The target is a bacterial Pleckstrin homology domain-containing protein from Bacillales. Its binding site spans a short helical stretch, nearby strands and the loops around them.

Target sequence: MSVQVVLEDTELILDISGWTSITTLKRKIKIPYNSVVEVQTGSFKFPLTSIKRTGITTLDYKAGIFLIDGKKHFLTYHEDNKVIILSLKENEFDKVVIESEDPEQLANNILLRCSSLK

Starting design, an 89-residue minibinder: GNAELVAIAVDAFASMFDGPEEEEGPEYDEEEIFRGLNDPDELREFKSIMRSALREQGVSERMIDRILRAFRDRRFRREFARRSARRLN

A model of the two together, with the target as the first chain:
Amino acid sequence: MSVQVVLEDTELILDISGWTSITTLKRKIKIPYNSVVEVQTGSFKFPLTSIKRTGITTLDYKAGIFLIDGKKHFLTYHEDNKVIILSLKENEFDKVVIESEDPEQLANNILLRCSSLK
Amino acid sequence: GNAELVAIAVDAFASMFDGPEEEEGPEYDEEEIFRGLNDPDELREFKSIMRSALREQGVSERMIDRILRAFRDRRFRREFARRSARRLN
Repeated sequence: MSVQVVLEDTELILDISGWTSITTLKRKIKIPYNSVVEVQTGSFKFPLTSIKRTGITTLDYKAGIFLIDGKKHFLTYHEDNKVIILSLKENEFDKVVIESEDPEQLANNILLRCSSLK
Repeated sequence: GNAELVAIAVDAFASMFDGPEEEEGPEYDEEEIFRGLNDPDELREFKSIMRSALREQGVSERMIDRILRAFRDRRFRREFARRSARRLN
């Protein structure tokens, strides 16, 4: 996977590599736990009205920075039903949607570090 | 080498980036694109993405196979990277 989630003491870091980094021009996104408003798992609907700012789309792949419903999203997934969705405040992105082999486990690990969401 | 194949590949690649531009759009670096084509694991990832894009453009599976095989040639990868960077910037 070209996006790896690293859980540090005060923030999670998205390490972006491979073609995802080349096409999005992002190698690292830092998300302080106190910026996380909500963590959801499961499915993400990619609306037909989405506006791509950077990156690429195909029918079965989304990787980039998108404006959706007036909110800045970072997306990277093949399967839209195996994702974790982070809703953020005071961050470059309003939402981050990333594919995970085990979204529930990742979400639980993040939530353990988000004291305001317990 | 194969000017027609590289042109088709560049068109498909560029089409993946279609969308409205912010006031200052990103600039893509030819050398970064070329580097991504020279690493075996990254090239494999690229071929998967490119196959999807070529199918969306209506390119036949036979032609897709020809294009993806052409990426074995370093000169083809260099020309692709050069044209892609120019098209995107």

All structures and binding effects here are predictions from computer models of the interface, not measurements.

Trial 1 is Y28->M/E42->S/E45->Y. Binder Y28 lies against target T23 and L25 and hydrogen-bonds to the T23 backbone, while binder E42 and E45 both hydrogen-bond with target W19. The predicted effect is to weaken binding greatly. The variant has no reliable pose, so lost hydrogen bonds are only a plausible cause, and the start remains the best design so far.

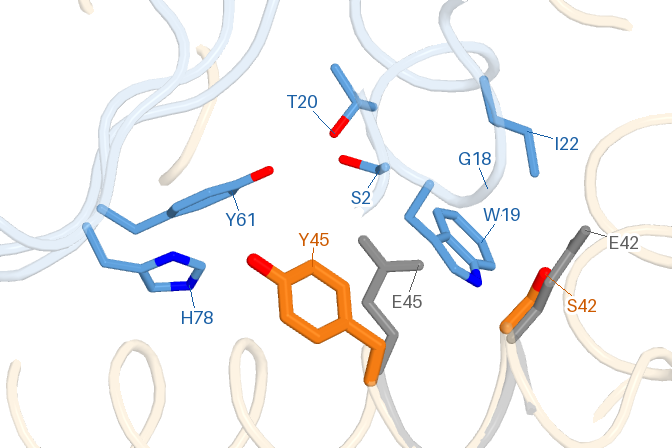
E45->Y and E42->S near target W19 and H78, laid onto the earlier design's pose, with old side chains gray, new ones orange and target residues blue. Here and below, any dashes link polar atoms that lie close in one sampled model; the text follows the consensus of the predictions, so the two can differ.

Trial 2 is G36->W/E42->Q/E56->L. The backbones of binder G36 and E42 hydrogen-bond to target W19, and binder E56 bonds to the backbone of target L59. Predicted binding is lower. The binder cannot be placed with confidence, but tryptophan may crowd the space glycine leaves open, and a leucine side chain cannot hydrogen-bond.

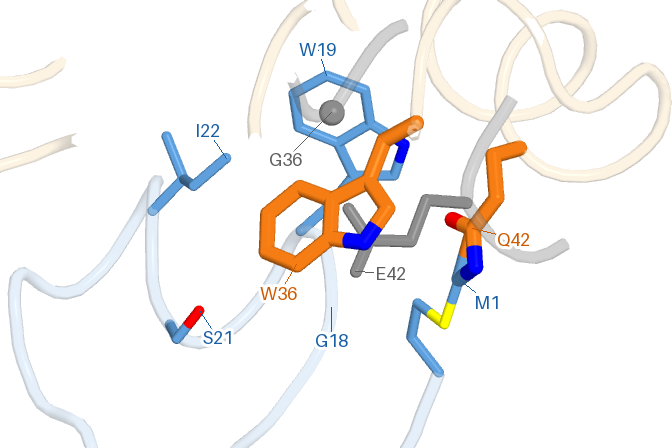
G36->W and E42->Q around target G18, W19 and I22.

Trial 3, P20->A, replaces a binder loop proline that rests on target I51. Versus the best design so far, the variant is predicted to bind about equally well, and it is not kept. A20 now meets target K52, and binder E21 gains a backbone hydrogen bond there, but binder Y28 loses its bond to target T23. The gains and losses may cancel.

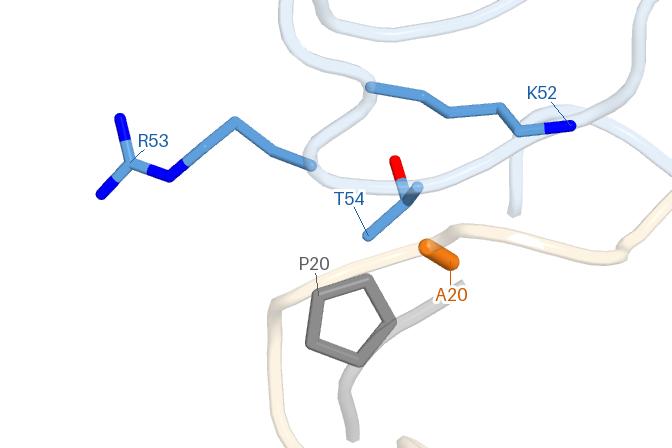
P20->A by target K52, R53 and T54, with the old binder laid onto the new pose.

Trial 4, D18->E, lengthens a binder loop residue whose backbone hydrogen-bonds to target K52. Afterward, the computed affinity is about the same, so D18 stays. Glutamate makes the same bond, which probably depends little on side-chain length.

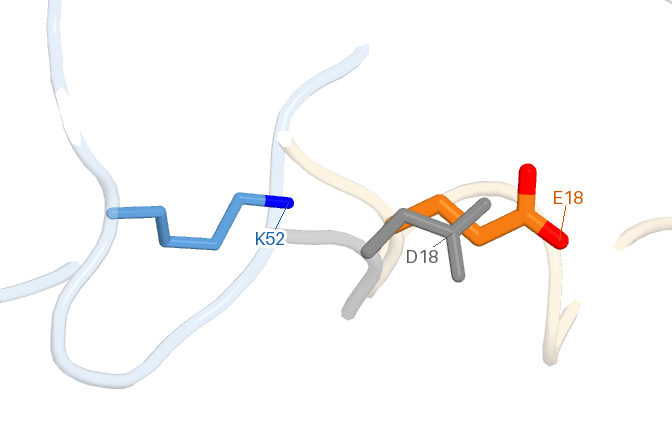
D18->E next to target K52.

Trial 5 is E22->D/G36->P/E42->P. Binder E22 forms a salt bridge with target R53, while binder G36 and E42 hold target W19 through their backbones. The combination appears to impair modelled binding severely. No dependable pose emerges, though two prolines could well distort the helices that present those backbone groups.

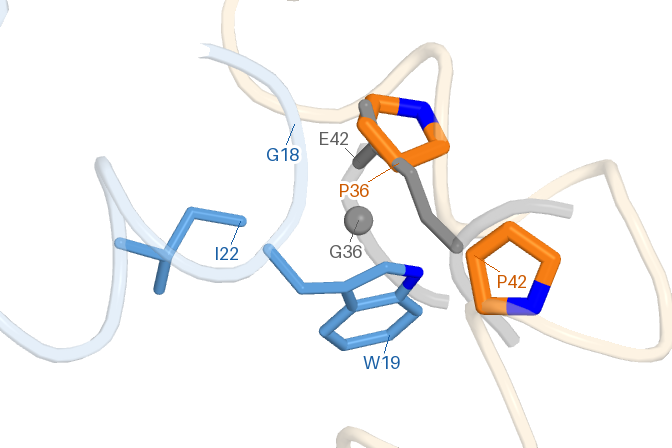
E42->P and G36->P beside target G18, W19 and I22.

Trial 6, E32->F, changes a residue in the binder's second helix that only grazes target I22. In the prediction, this hurts binding badly. The pose is uncertain, and so faint an original contact does not explain so large a loss.

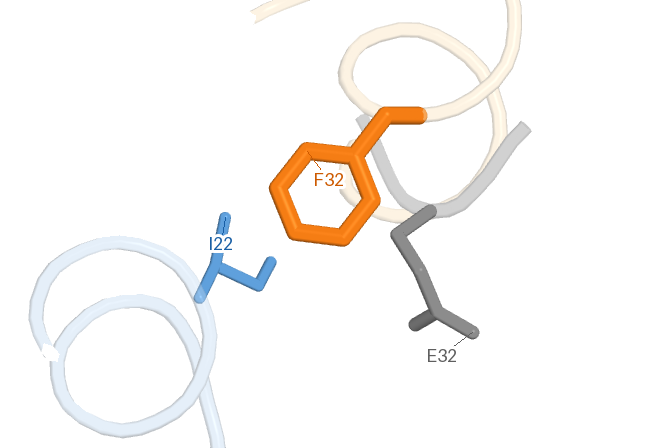
E32->F near target I22.

Trial 7, L37->A/E45->R, alters two binder residues that press against target W19, with E45 also bonding to its backbone. The expected effect is to weaken binding. There is no trustworthy pose to inspect, but alanine offers the tryptophan less nonpolar surface, and arginine cannot accept a hydrogen bond as glutamate does.

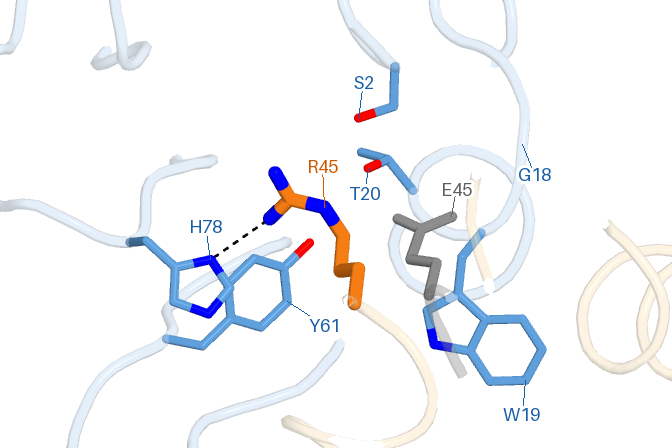
E45->R among target W19, Y61 and H78.

Trial 8, P20->A/P26->E, removes two binder loop prolines, the first touching target I51 and the second target L25 and T54. Predicted binding is much higher, making this the best design so far. E26 keeps both contacts and adds a hydrogen bond to target T54. Binder A20 and E21 engage target K52, and binder I33 reaches target W19, although binder E22 loses its salt bridge and Y28 its hydrogen bond. Since P20->A alone is neutral, P26->E probably makes the difference, at least alongside A20, perhaps by adding a polar group and freeing the loop to fit the strand.

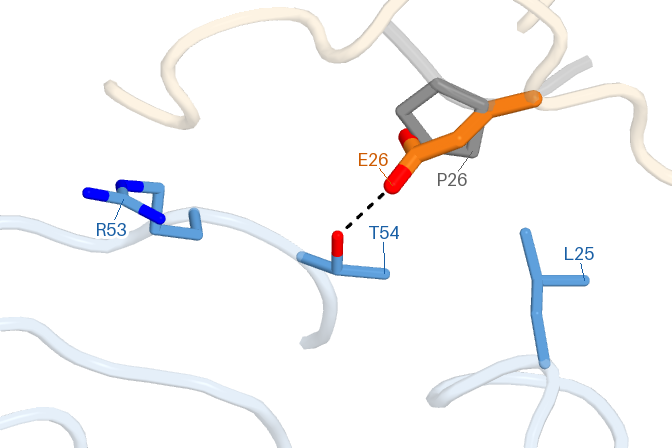
P26->E against target L25, R53 and T54.

Trial 9 applies M16->L/E21->L/I33->A to that design. Binder M16 nestles against target I56 and T58 and pairs backbones with T57. Binder E21 pairs likewise with target K52, and binder I33 touches target W19. Versus the best design so far, this is predicted to be a far weaker binder. Its placement is unresolved, but it may disturb the fit at the strand and the tryptophan together.

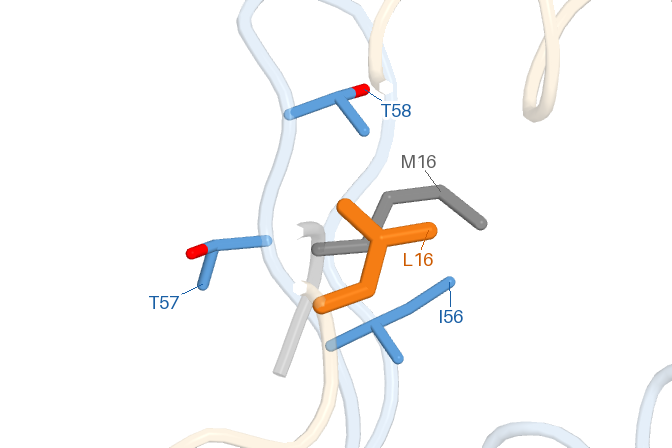
M16->L alongside target I56, T57 and T58.

Trial 10 is D18->E/E22->P. Binder D18 bonds through its backbone to target K52, while binder E22 now has no stable partner. After these replacements, modelled affinity is much lower. E18 keeps the bond and P22 skims target R53 and T54, but binder G36 and E42 lose their hydrogen bonds to target W19. The earlier neutrality of D18->E casts suspicion on the proline.

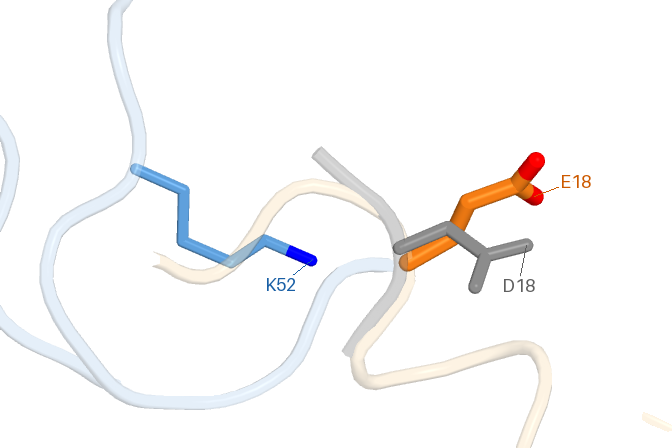
D18->E beside target K52.

Trial 11 makes E22->P alone, at the same unpartnered binder position. It appears to impair predicted binding sharply, so the proline is enough to cause a loss in this design. P22 merely brushes target R53, which explains little, though a change in loop shape is possible.

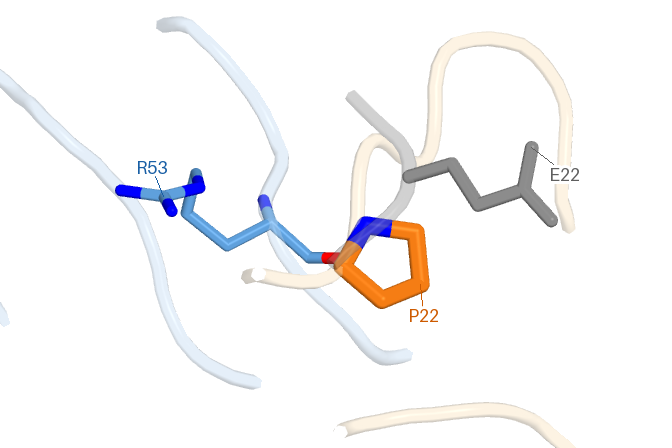
E22->P next to target R53.

Trial 12 is E27->R/S48->R/A53->G. Binder E27 grazes target L25, while S48 and A53, in the binder's third helix, make no lasting target contact. The set helps computed binding and becomes the best design so far. R48 lies against target H78 and forms a salt bridge with target E79. Binder E45 now hydrogen-bonds to H78, and binder E42 gains a bond to the target W19 backbone. Binder R27 and G53 make only faint contacts, so an arginine reaching an acidic loop residue is the likeliest explanation, although no variant isolates it.

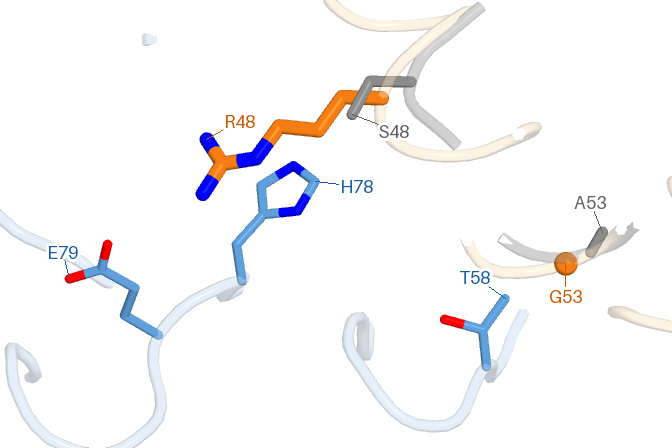
S48->R and A53->G with target T58, H78 and E79.

Trial 13 is E26->D/Y28->F/R48->D. Binder E26 touches target L25, binder Y28 covers target T23 and L25, and binder R48 engages target H78 and E79. The predicted effect is to weaken binding greatly. D26 and F28 still reach L25, but the T23 contact goes, D48 finds no partner, and binder E45 shifts from H78 back to target W19. A short acid plausibly suits the area near target E79 poorly, though the loop replacements may share the blame.

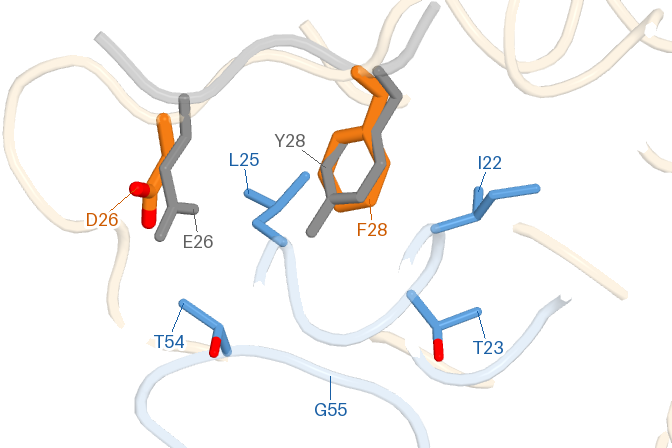
Y28->F and E26->D near target T23, L25 and T54.

Trial 14, E45->L, replaces the binder glutamate that leans on and hydrogen-bonds to target H78. Modelled binding is far lower. Leucine makes only glancing contact with target S2, W19 and H78, and binder Y28 slips off target T23. This suggests that position 45 needs a hydrogen-bonding group like glutamate's carboxylate, which the earlier tyrosine and arginine also lack.

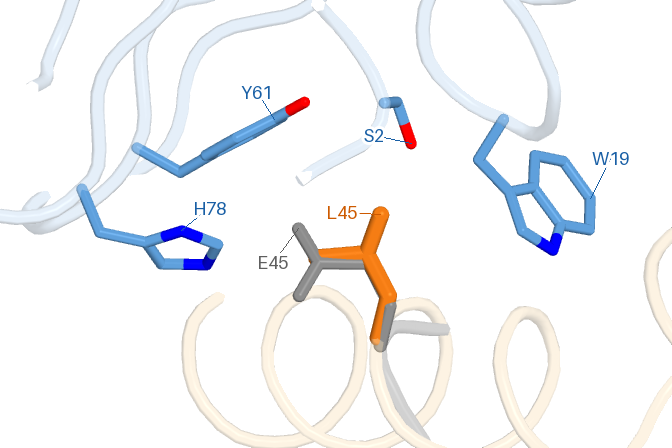
E45->L among target S2, W19, Y61 and H78.

Trial 15, M16->Y/F17->G, changes the binder's first helix, where M16 runs along target I56, T57 and T58, and F17 sits against target T23, G55 and I56. The variant is expected to be a much weaker binder than the best design so far. No convincing pose results, but glycine removes a large nonpolar surface and can loosen a helix, while tyrosine may not fit where flexible methionine does.

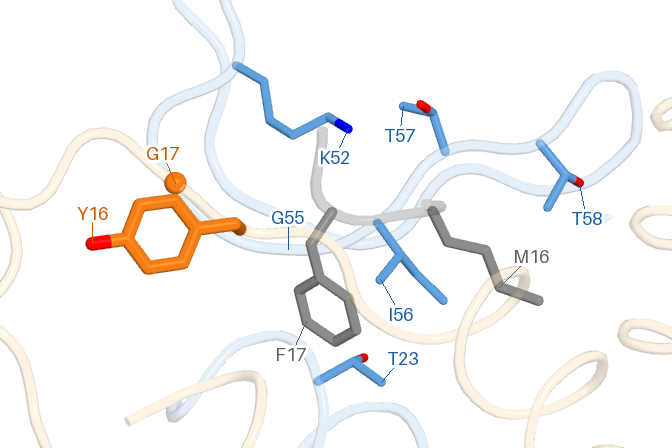
M16->Y and F17->G by target T23, G55, I56 and T58, with the variant laid onto the earlier design's pose.

Trial 16 is R27->M/Y28->Q/E42->I. Binder R27 skims target L25, binder Y28 rests on target T23 and L25, and binder E42 touches target G18 and hydrogen-bonds with W19. Afterward, computed affinity is far lower. M27 loses contact, Q28 moves to target T24, and I42 meets target G18, W19 and I22 without hydrogen bonds. Binder F13 and F17 also lose contacts, suggesting that the interface shifts without the ring and the polar anchor.

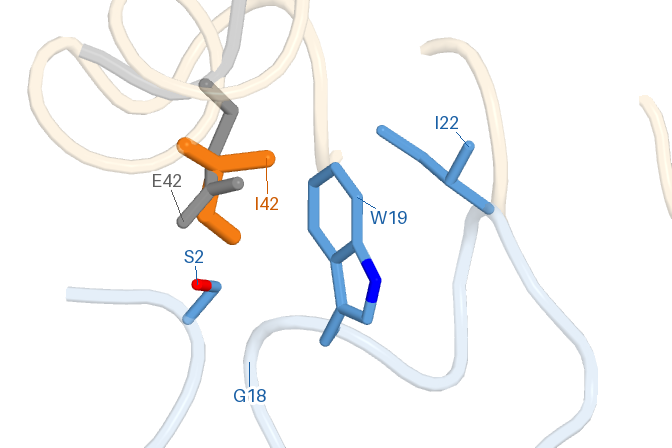
E42->I beside target G18, W19 and I22.

Trial 17 is G19->Y/E21->D/Y28->I. Binder G19 brushes target K52, binder E21 pairs backbones with K52 and forms a salt bridge with target R53, and binder Y28 covers target T23 and L25. Together they appear to impair modelled binding heavily. The pose is unreliable, but the loop may miss glycine's flexibility, glutamate's reach or tyrosine's flat ring.

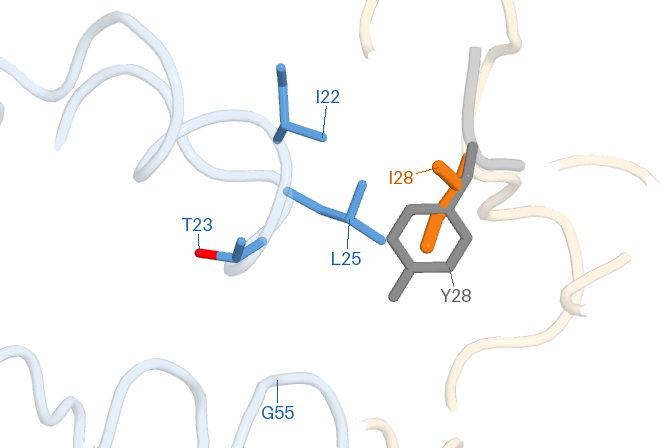
Y28->I near target I22, T23, L25 and G55.

Trial 18 returns to E22->P, now in a binder carrying R27, R48 and G53, where E22 still has no steady partner. The replacement helps predicted binding and is kept. P22 only lightly touches target R53 and T54, while binder E21 gives up its contact with target I51 and its backbone bond to K52. These contacts do not explain the gain. The contrast with trial 11 suggests that the proline's effect depends on the rest of the sequence.

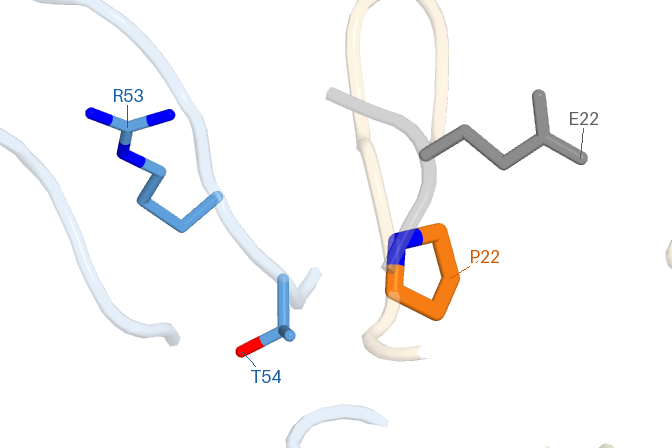
E22->P by target R53 and T54, with the old binder laid onto the new pose.

The overall best design carries P20->A/E22->P/P26->E/E27->R/S48->R/A53->G. Its interface is modelled with confidence, and it is predicted to bind far better than the start.

Final sequence: GNAELVAIAVDAFASMFDGAEPEEGERYDEEEIFRGLNDPDELREFKRIMRSGLREQGVSERMIDRILRAFRDRRFRREFARRSARRLN

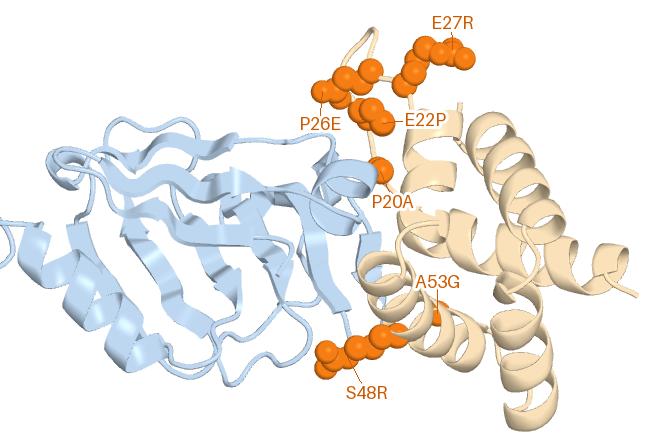
The whole final complex, with the target pale blue, the binder pale orange and side chains that differ from the start as orange spheres.

The predictions favor a binder that surrounds target W19 with nonpolar side chains, here F13, I33, L37 and F46, and offers it backbone hydrogen bonds from G36 and E42. Along the target stretch from K52 to Y61, they favor backbone pairing from binder M16 and E21, hydrophobic packing from M16, F17 and I49, and polar side chains at S52 and E56. Near target H78 and E79, the preferred binder residues are glutamate at 45 and, less certainly, arginine at 48. Binder E32 is also worth keeping, and in the final model it forms a salt bridge with target R27.

In the binder's loop, the predictions favor alanine at 20 together with glutamate at 26, and tyrosine at 28 against target T23 and L25. They argue most directly against the nonpolar replacements E32->F and E45->L. On the evidence of combined replacements, they also disfavor helix prolines beside target W19, stripping away nonpolar anchors, and an acid at binder position 48. Proline at binder position 22 is favored in only one of the backgrounds tried, so it needs checking in each new design.